The target was the mRNA-degrading endonuclease RelE of the RelBE toxin-antitoxin system from Streptosporangiales, possibly just one domain of it.

Target sequence: MTYKFDGFHGRALYELNGLPEHVRNGPLVERLLQLLESPWDAVPERPGQSMVRHAFFGEDDQGMLTFVVHDQTETLRIVDILWVG

Starting nanobody, numbered sequentially along its chain: QVQLVESGGGSVQAGGSLRLSCAASGTTSDIFRVGWFRQAPGKEREGVAALYVIFGISYYADSVKGRFTVSLDNAKNTVYLQMNSLKPEDTALYYCAAIDKSNIRNFGWDGFQYWGQGTQVTVSA

Modelled complex:
């Protein structure tokens, strides 16, 4: 099952622009593609929370995406990006 | 199969602006990445700007960053390159290029499969 990308929202909009270009054009895109194919392989943000999830990206897990899966529309949106590089 | 046709090239004085267009046709829903390349006489072809269609993520060569912007009009299947603050060094034949879903694991400026014929941009001092 392949989900549709619903964009970067909230803090993720600003955080995206702050990422190094080599992160945006590489590890970030790789992880986004994986998430669109398998969004539930990522870890829920909290125990019992099913729709808001975390996914690490980059070498040594330098990045973390927080995203929301909307099951009814089969869409995924990014709400937070953390990069400690 | 994807077909790409560039337009909008021409001559402009340094400091001027031009907008190039690239009309895409064929199986355009399969396009994953689209971009612009250029080749000046006696030089190797180089990447200029590119866009991951699904994500809206763009990236640029250092030499054009802050001056050029790539964008997409999905309704018209048309990719644009807005070129501002043009310099004589930007003089080149500009090509539109694309990657479809079959080649999505090539990053940077490699792996582009479909190419237009090019449109000439000339920037005079």
């Amino acid at each position: 099952m392949t989900y549709k990308f619903d964009g970067f929202h909230g803090r993720a909009l600003y955080e995206l622009n702050g990422l190094p270009e080599h992160v945006r054009n590489g590890p970030l895109v790789e992880r986004l593609l994986q998430l669109l194919e398998s969004p539930w392989d990522a870890v829920p943000e909290r125990p019992g929370q099913s729709m808001v999830r975390h996914a690490f990206f980059g070498e040594d897990d330098q990045g973390m995406l927080t995203f929301v899966v909307h099951d009814q529309t089969e869409t995924l949106r990014i709400v937070d990006i953390l990069w400690v590089g | 199969q994807v077909q790409l046709v560039e337009s909008g090239g021409g001559s402009v004085q340094a400091g001027g602006s031009l907008r190039l267009s690239c009309a895409a046709s064929g199986t355009t829903s399969d396009i994953f990445r689209v971009g612009w390349f250029r080749q000046a006489p006696g030089k190797e072809r180089e990447g200029v700007a590119a866009l991951y269609v699904i994500f809206g993520i763009s990236y640029y060569a250092d030499s054009v960053k802050g001056r050029f912007t790539v964008s997409l009009d999905n309704a018209k299947n048309t990719v644009y390159l807005q070129m501002n603050s043009l310099k004589p060094e930007d003089t080149a034949l500009y090509y539109c290029a694309a990657i479809d879903k079959s080649n999505i694991r090539n990053f940077g400026w490699d792996g582009f499969q479909y190419w237009g014929q090019g449109t000439q941009v000339t920037v005079s001092a």

The structures and binding effects here are all model predictions, and experiments might show something different.

We began with F32→L in CDR1, plus F107→L and D110→N in CDR3. The binder's F32 had rested on the target's L33, F107 had lain against the target's G26, V29 and E30, and D110 had no steady partner. With these changes, the nanobody was predicted to bind better, and this became the working design.

The new leucines only grazed the target, and N110 still had no partner. CDR2 adjusted, with Y52 now hydrogen-bonding to the backbone of the target's N25 and I57 leaning on that residue. Smaller side chains may have let the loop settle, though no single change could take the credit.

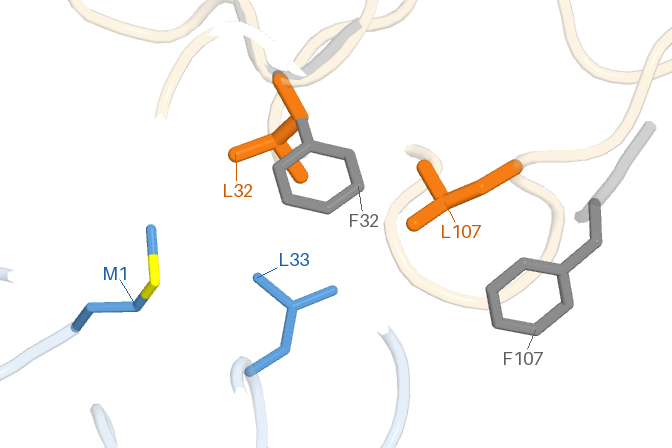
F32→L and F107→L near the target's M1 and L33, with the old binder overlaid on the new pose, old side chains gray, new ones orange and target residues blue. These views use one predicted model apiece and draw its polar contacts as dashes; the description keeps to bonds found in a majority of the models.

Next came F55→L and S58→Y in CDR2. F55 had sat among the target's hydrophobic F5, V29, L32, L33 and L36, while the backbone of S58 hydrogen-bonded to the target's N25. The modelled complex was likely far looser than with the working design. No reliable pose emerged. Leucine may have underfilled the patch, or tyrosine may have crowded the loop.

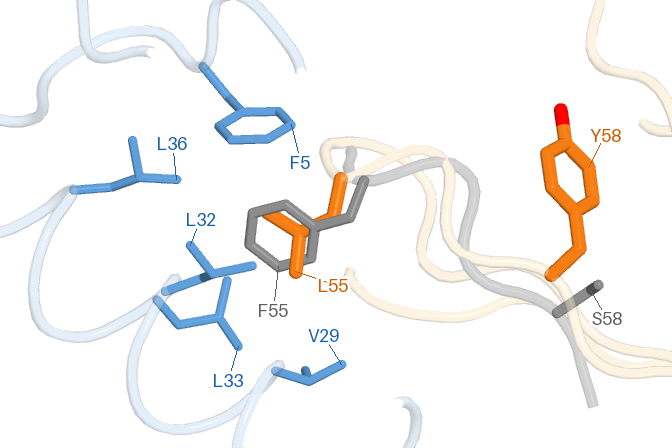
F55→L and S58→Y with the target's F5, V29, L32, L33 and L36.

Another design paired F55→Y, on that same patch, with Y59→S, where the tyrosine had touched the target's E21. The prediction read: probably a worse binder. The nanobody docked differently, with Y55 against the target's F8, L16, R24, L28 and V29 and hydrogen-bonded to the backbone of R24 and V29. S59 held no steady contact. The added hydroxyl may have drawn the ring away in search of polar partners.

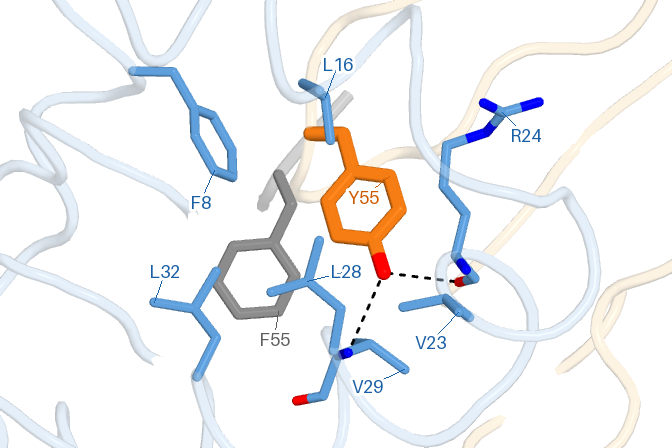
F55→Y with the target's F8, L16, R24, L28 and V29.

Then Y59→L alone replaced the ring beside the target's E21. With it, the nanobody was expected to bind better, and the change joined the working design. Leucine reached both E21 and N25 of the target, and the binder's R33 gained a hydrogen bond to N25. A compact hydrophobic side chain apparently fitted this polar edge more snugly.

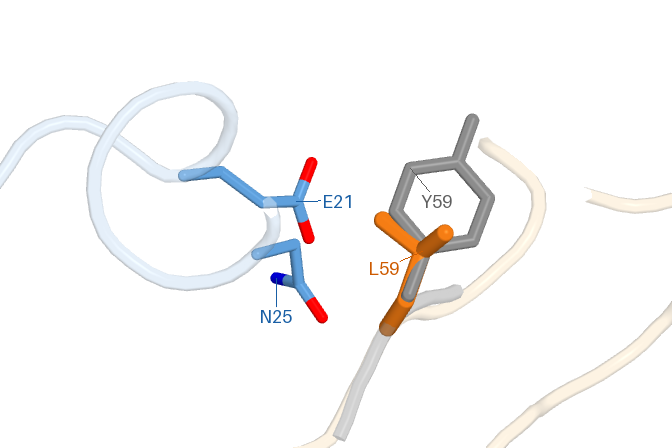
Y59→L with the target's E21 and N25.

R33→M, I54→T and I57→S were tried together. R33 had supplied that hydrogen bond, I54 had touched the target's F5, and I57 its F8, R24 and N25. The predicted complex was much looser, with no trustworthy pose. Methionine could not replace arginine's hydrogen bond, and both isoleucines gave way to small polar residues, so any of these losses might have mattered.

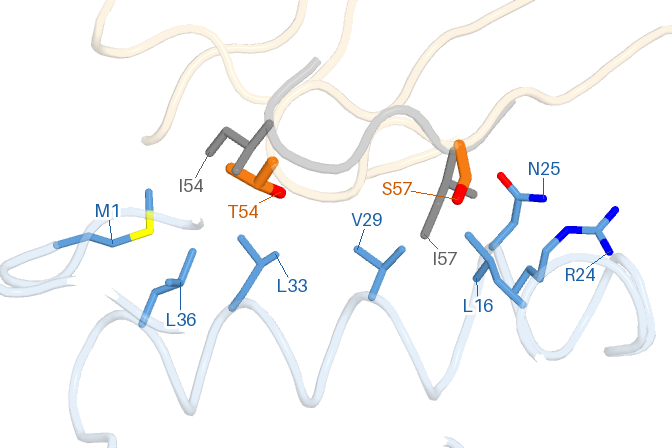
I54→T and I57→S overlaid on the earlier pose, with target residues including R24, N25, V29 and L33.

K101→M changed a CDR3 lysine that only brushed the target's M1. The computed verdict: probably a far worse binder. Methionine found no steady partner, and the binder's Y52 stopped resting on the target's N25. These small shifts did not explain so large a drop.

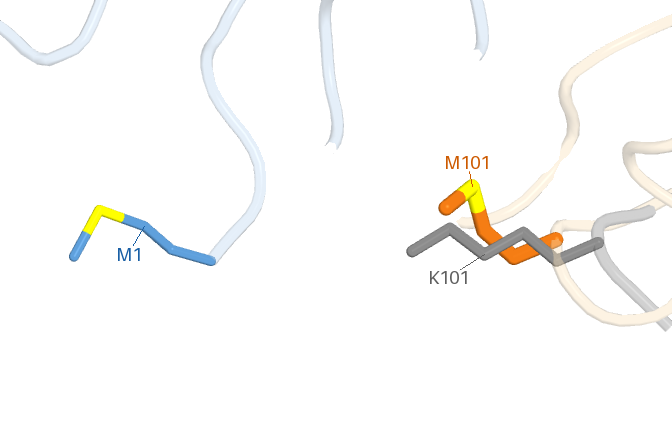
K101→M with the target's M1.

Y52→H replaced the CDR2 ring lying over the target's N25 and V29. With histidine there, the nanobody was predicted to bind far worse, and its placement became uncertain. A smaller, more polar ring probably made a poor cover for the valine.

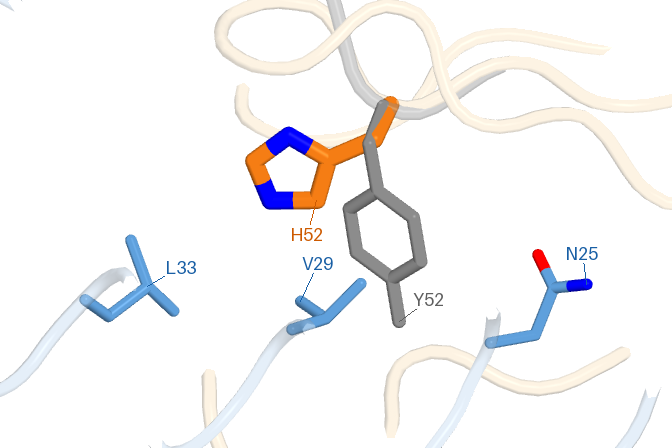
Y52→H with the target's N25, V29 and L33.

Y52→F altered the same ring, alongside S58→T, where serine's backbone had bonded to the target's N25. This complex was predicted to be tighter, and both changes entered the working design. F52 still covered the target's N25 and V29, and T58 kept the backbone bond, so the contacts did not explain the gain. Shedding the hydroxyl or stiffening the strand with threonine may have helped.

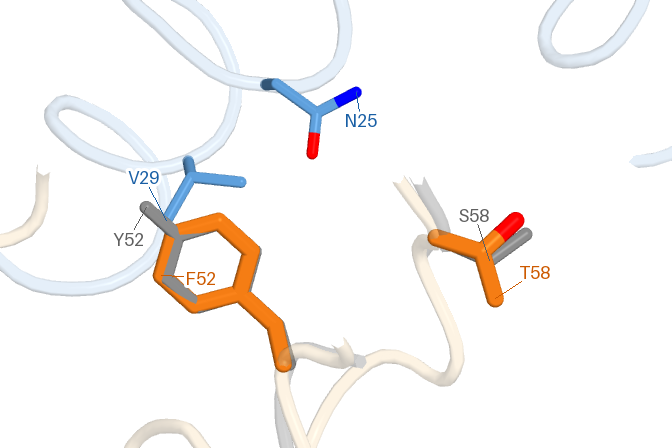
Y52→F and S58→T with the target's N25 and V29.

F52→Y and F55→Y then added hydroxyls to the ring over the target's N25 and V29 and the ring in its hydrophobic patch. The forecast: probably a much worse binder. No dependable pose was found. Earlier working designs had carried Y52, so suspicion fell mainly on burying a hydroxyl at 55.

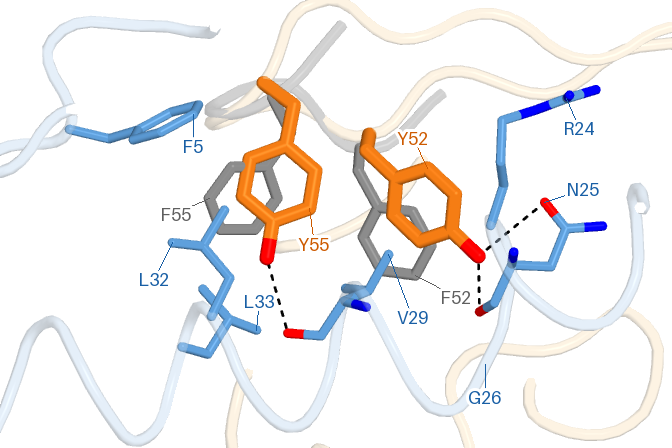
F52→Y and F55→Y with target residues including F5, N25, V29, L32 and L33.

F55→L was combined with L59→Y, changing the ring in the patch and the leucine against the target's E21 and N25. With this pair, the nanobody was expected to bind far worse, and it had no convincing pose. The return to tyrosine undid an earlier gain, and leucine at 55 may again have left too much space.

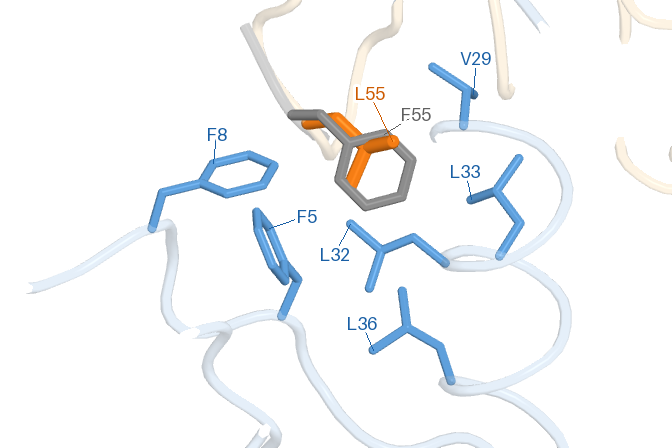
F55→L with the target's F5, F8, V29, L32, L33 and L36.

I57→F enlarged the residue touching the target's F8, R24 and N25. The modelled complex was likely looser than with the working design. The ring reached the target's F8, L16, R24, L28, V29 and L32, but left N25. Touching more residues was not enough, perhaps because the bulk strained the loop's fit.

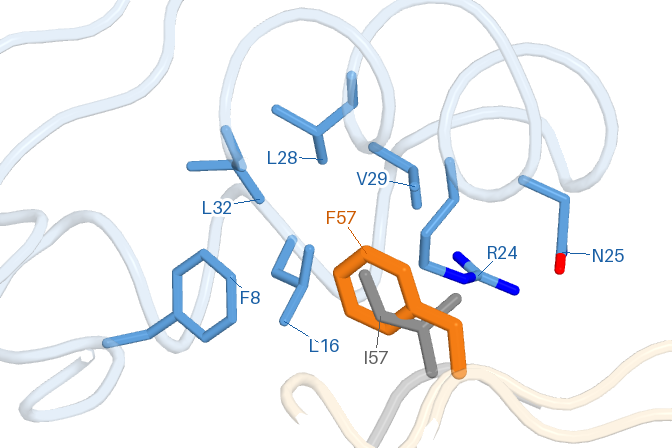
I57→F with the target's F8, L16, R24, N25, L28, V29 and L32.

F55→W changed only the ring among the target's F5, V29, L32, L33 and L36. The prediction: probably a far worse binder. It yielded no reliable pose. Tryptophan is also aromatic, so the patch seemed to demand phenylalanine's particular size and wholly nonpolar ring.

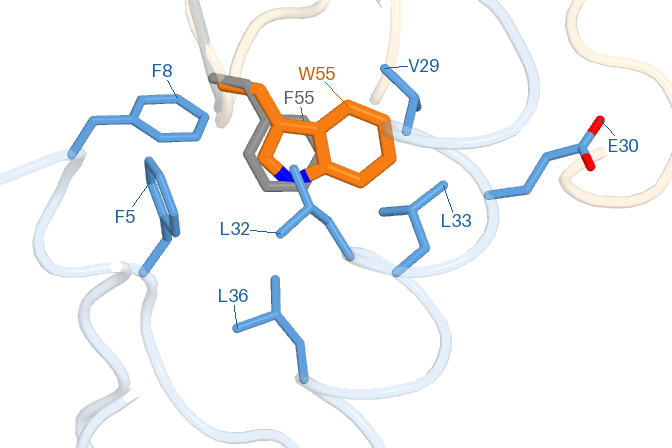
F55→W overlaid on the earlier pose, with target residues including F5, V29, L32, L33 and L36.

L32→N replaced the binder's CDR1 leucine, which just grazed the target's L33. With asparagine, the nanobody was predicted to bind far worse. N32 had no steady contact, and the binder's R33 and F52 both let go of the target's N25. The binder's D62 also came near the target's like-charged E21. Leucine may have been supporting its neighbours more than gripping the target.

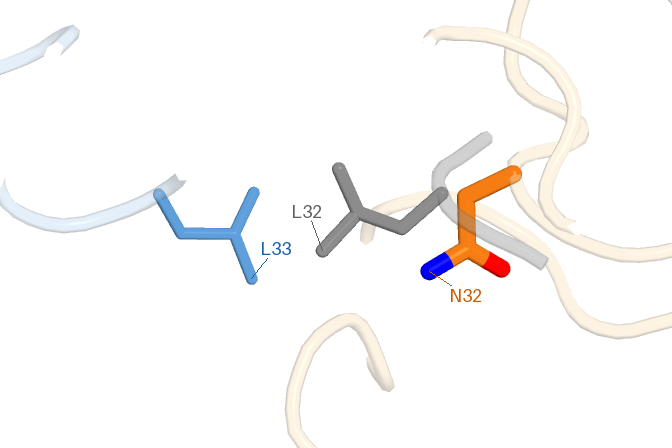
The binder's L32→N with the target's L33.

F52→I and I54→V trimmed the ring over the target's N25 and V29 and the isoleucine on its F5. The predicted complex was looser. V54 still met F5, while I52 kept only V29. Losing the ring's reach to N25 was a plausible cause, though valine could have contributed.

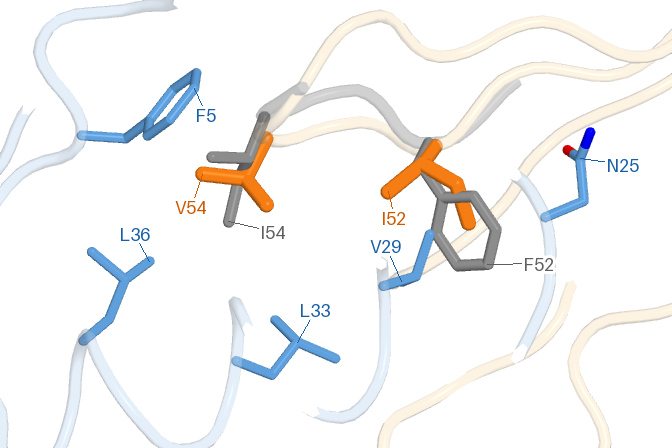
F52→I and I54→V with target residues including F5, N25 and V29.

I57→W and L59→H put rings where aliphatic side chains had met the target's F8, R24 and N25, and its E21 and N25, respectively. The computed call: probably a much worse binder. No pose could be trusted. Crowding seemed likely, since rings had already fared less well at each position.

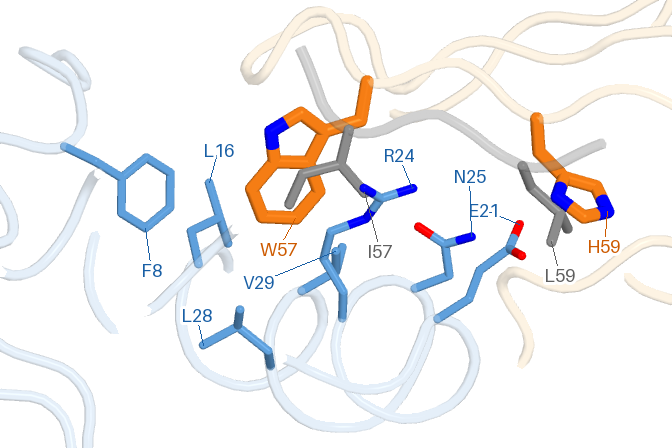
I57→W and L59→H with target residues including F8, E21, R24 and N25.

I54→L, F55→Y and L59→I altered the binder's contacts with the target's F5, its hydrophobic patch, and its E21 and N25. With all three, the nanobody was expected to bind far worse, and its pose was unresolved. Tyrosine at 55 was again a suspect, but the altered branching at 54 and 59 could also have hurt.

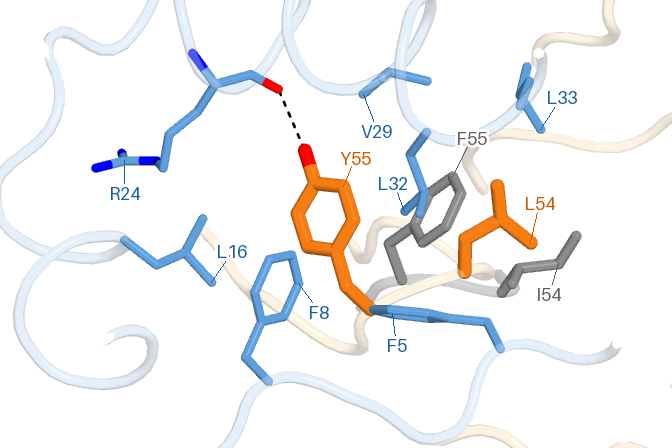
I54→L and F55→Y with target residues including F5, F8, V29, L32 and L33.

I54→T and L107→F changed the isoleucine on the target's F5 and the CDR3 leucine that lightly touched its V29 and L33. The modelled complex was far looser. T54 stayed on F5 and F107 met the target's E30, but the pose shifted and the binder's I104 lost the target's L33. The ring may have displaced CDR3, or threonine may have been too polar beside F5.

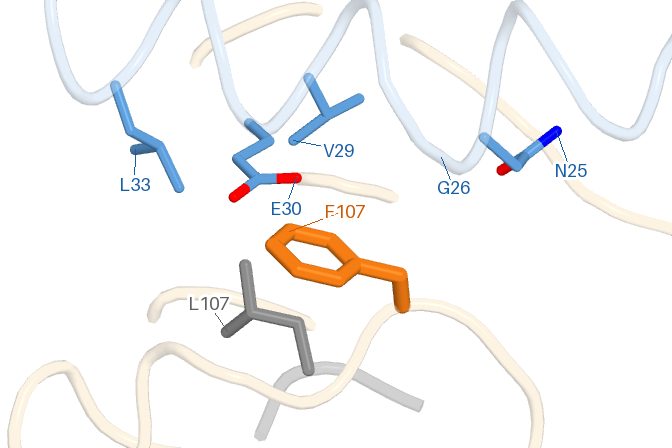
I54→T and L107→F with the target's N25, G26, V29, E30 and L33.

The best design overall therefore carried F32→L, Y52→F, S58→T, Y59→L, F107→L and D110→N. It had a confidently modelled interface and was predicted to bind far better than the starting nanobody.

Final sequence: QVQLVESGGGSVQAGGSLRLSCAASGTTSDILRVGWFRQAPGKEREGVAALFVIFGITLYADSVKGRFTVSLDNAKNTVYLQMNSLKPEDTALYYCAAIDKSNIRNLGWNGFQYWGQGTQVTVSA

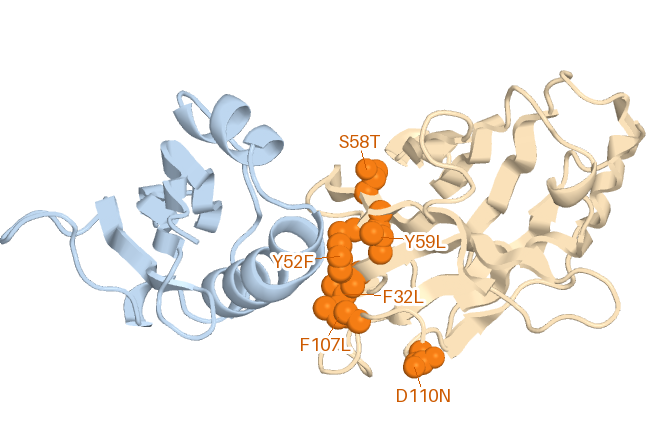
The whole final complex, with the target pale blue, the binder pale orange and side chains that differ from the start as orange spheres.

For this target, the predictions favored a snug, mostly hydrophobic CDR2. At its centre was phenylalanine at 55, against the target's F5, V29, L32, L33 and L36. Around it lay a six-membered ring at 52 over the target's N25 and V29, isoleucines at 54 and 57 on its F5 and F8, and leucine at 59 beside its E21. The binder's R33 and the backbone of T58 hydrogen-bonded to the target's N25, while its K65 formed a salt bridge with the target's E21 and its I104 covered the target's L33.

The predictions also favored keeping the binder's L32 and K101, despite their faint contacts, and leucine at 107, though that was never tested alone. They argued against replacing F55, putting histidine at 52, or placing rings at 57 and 59.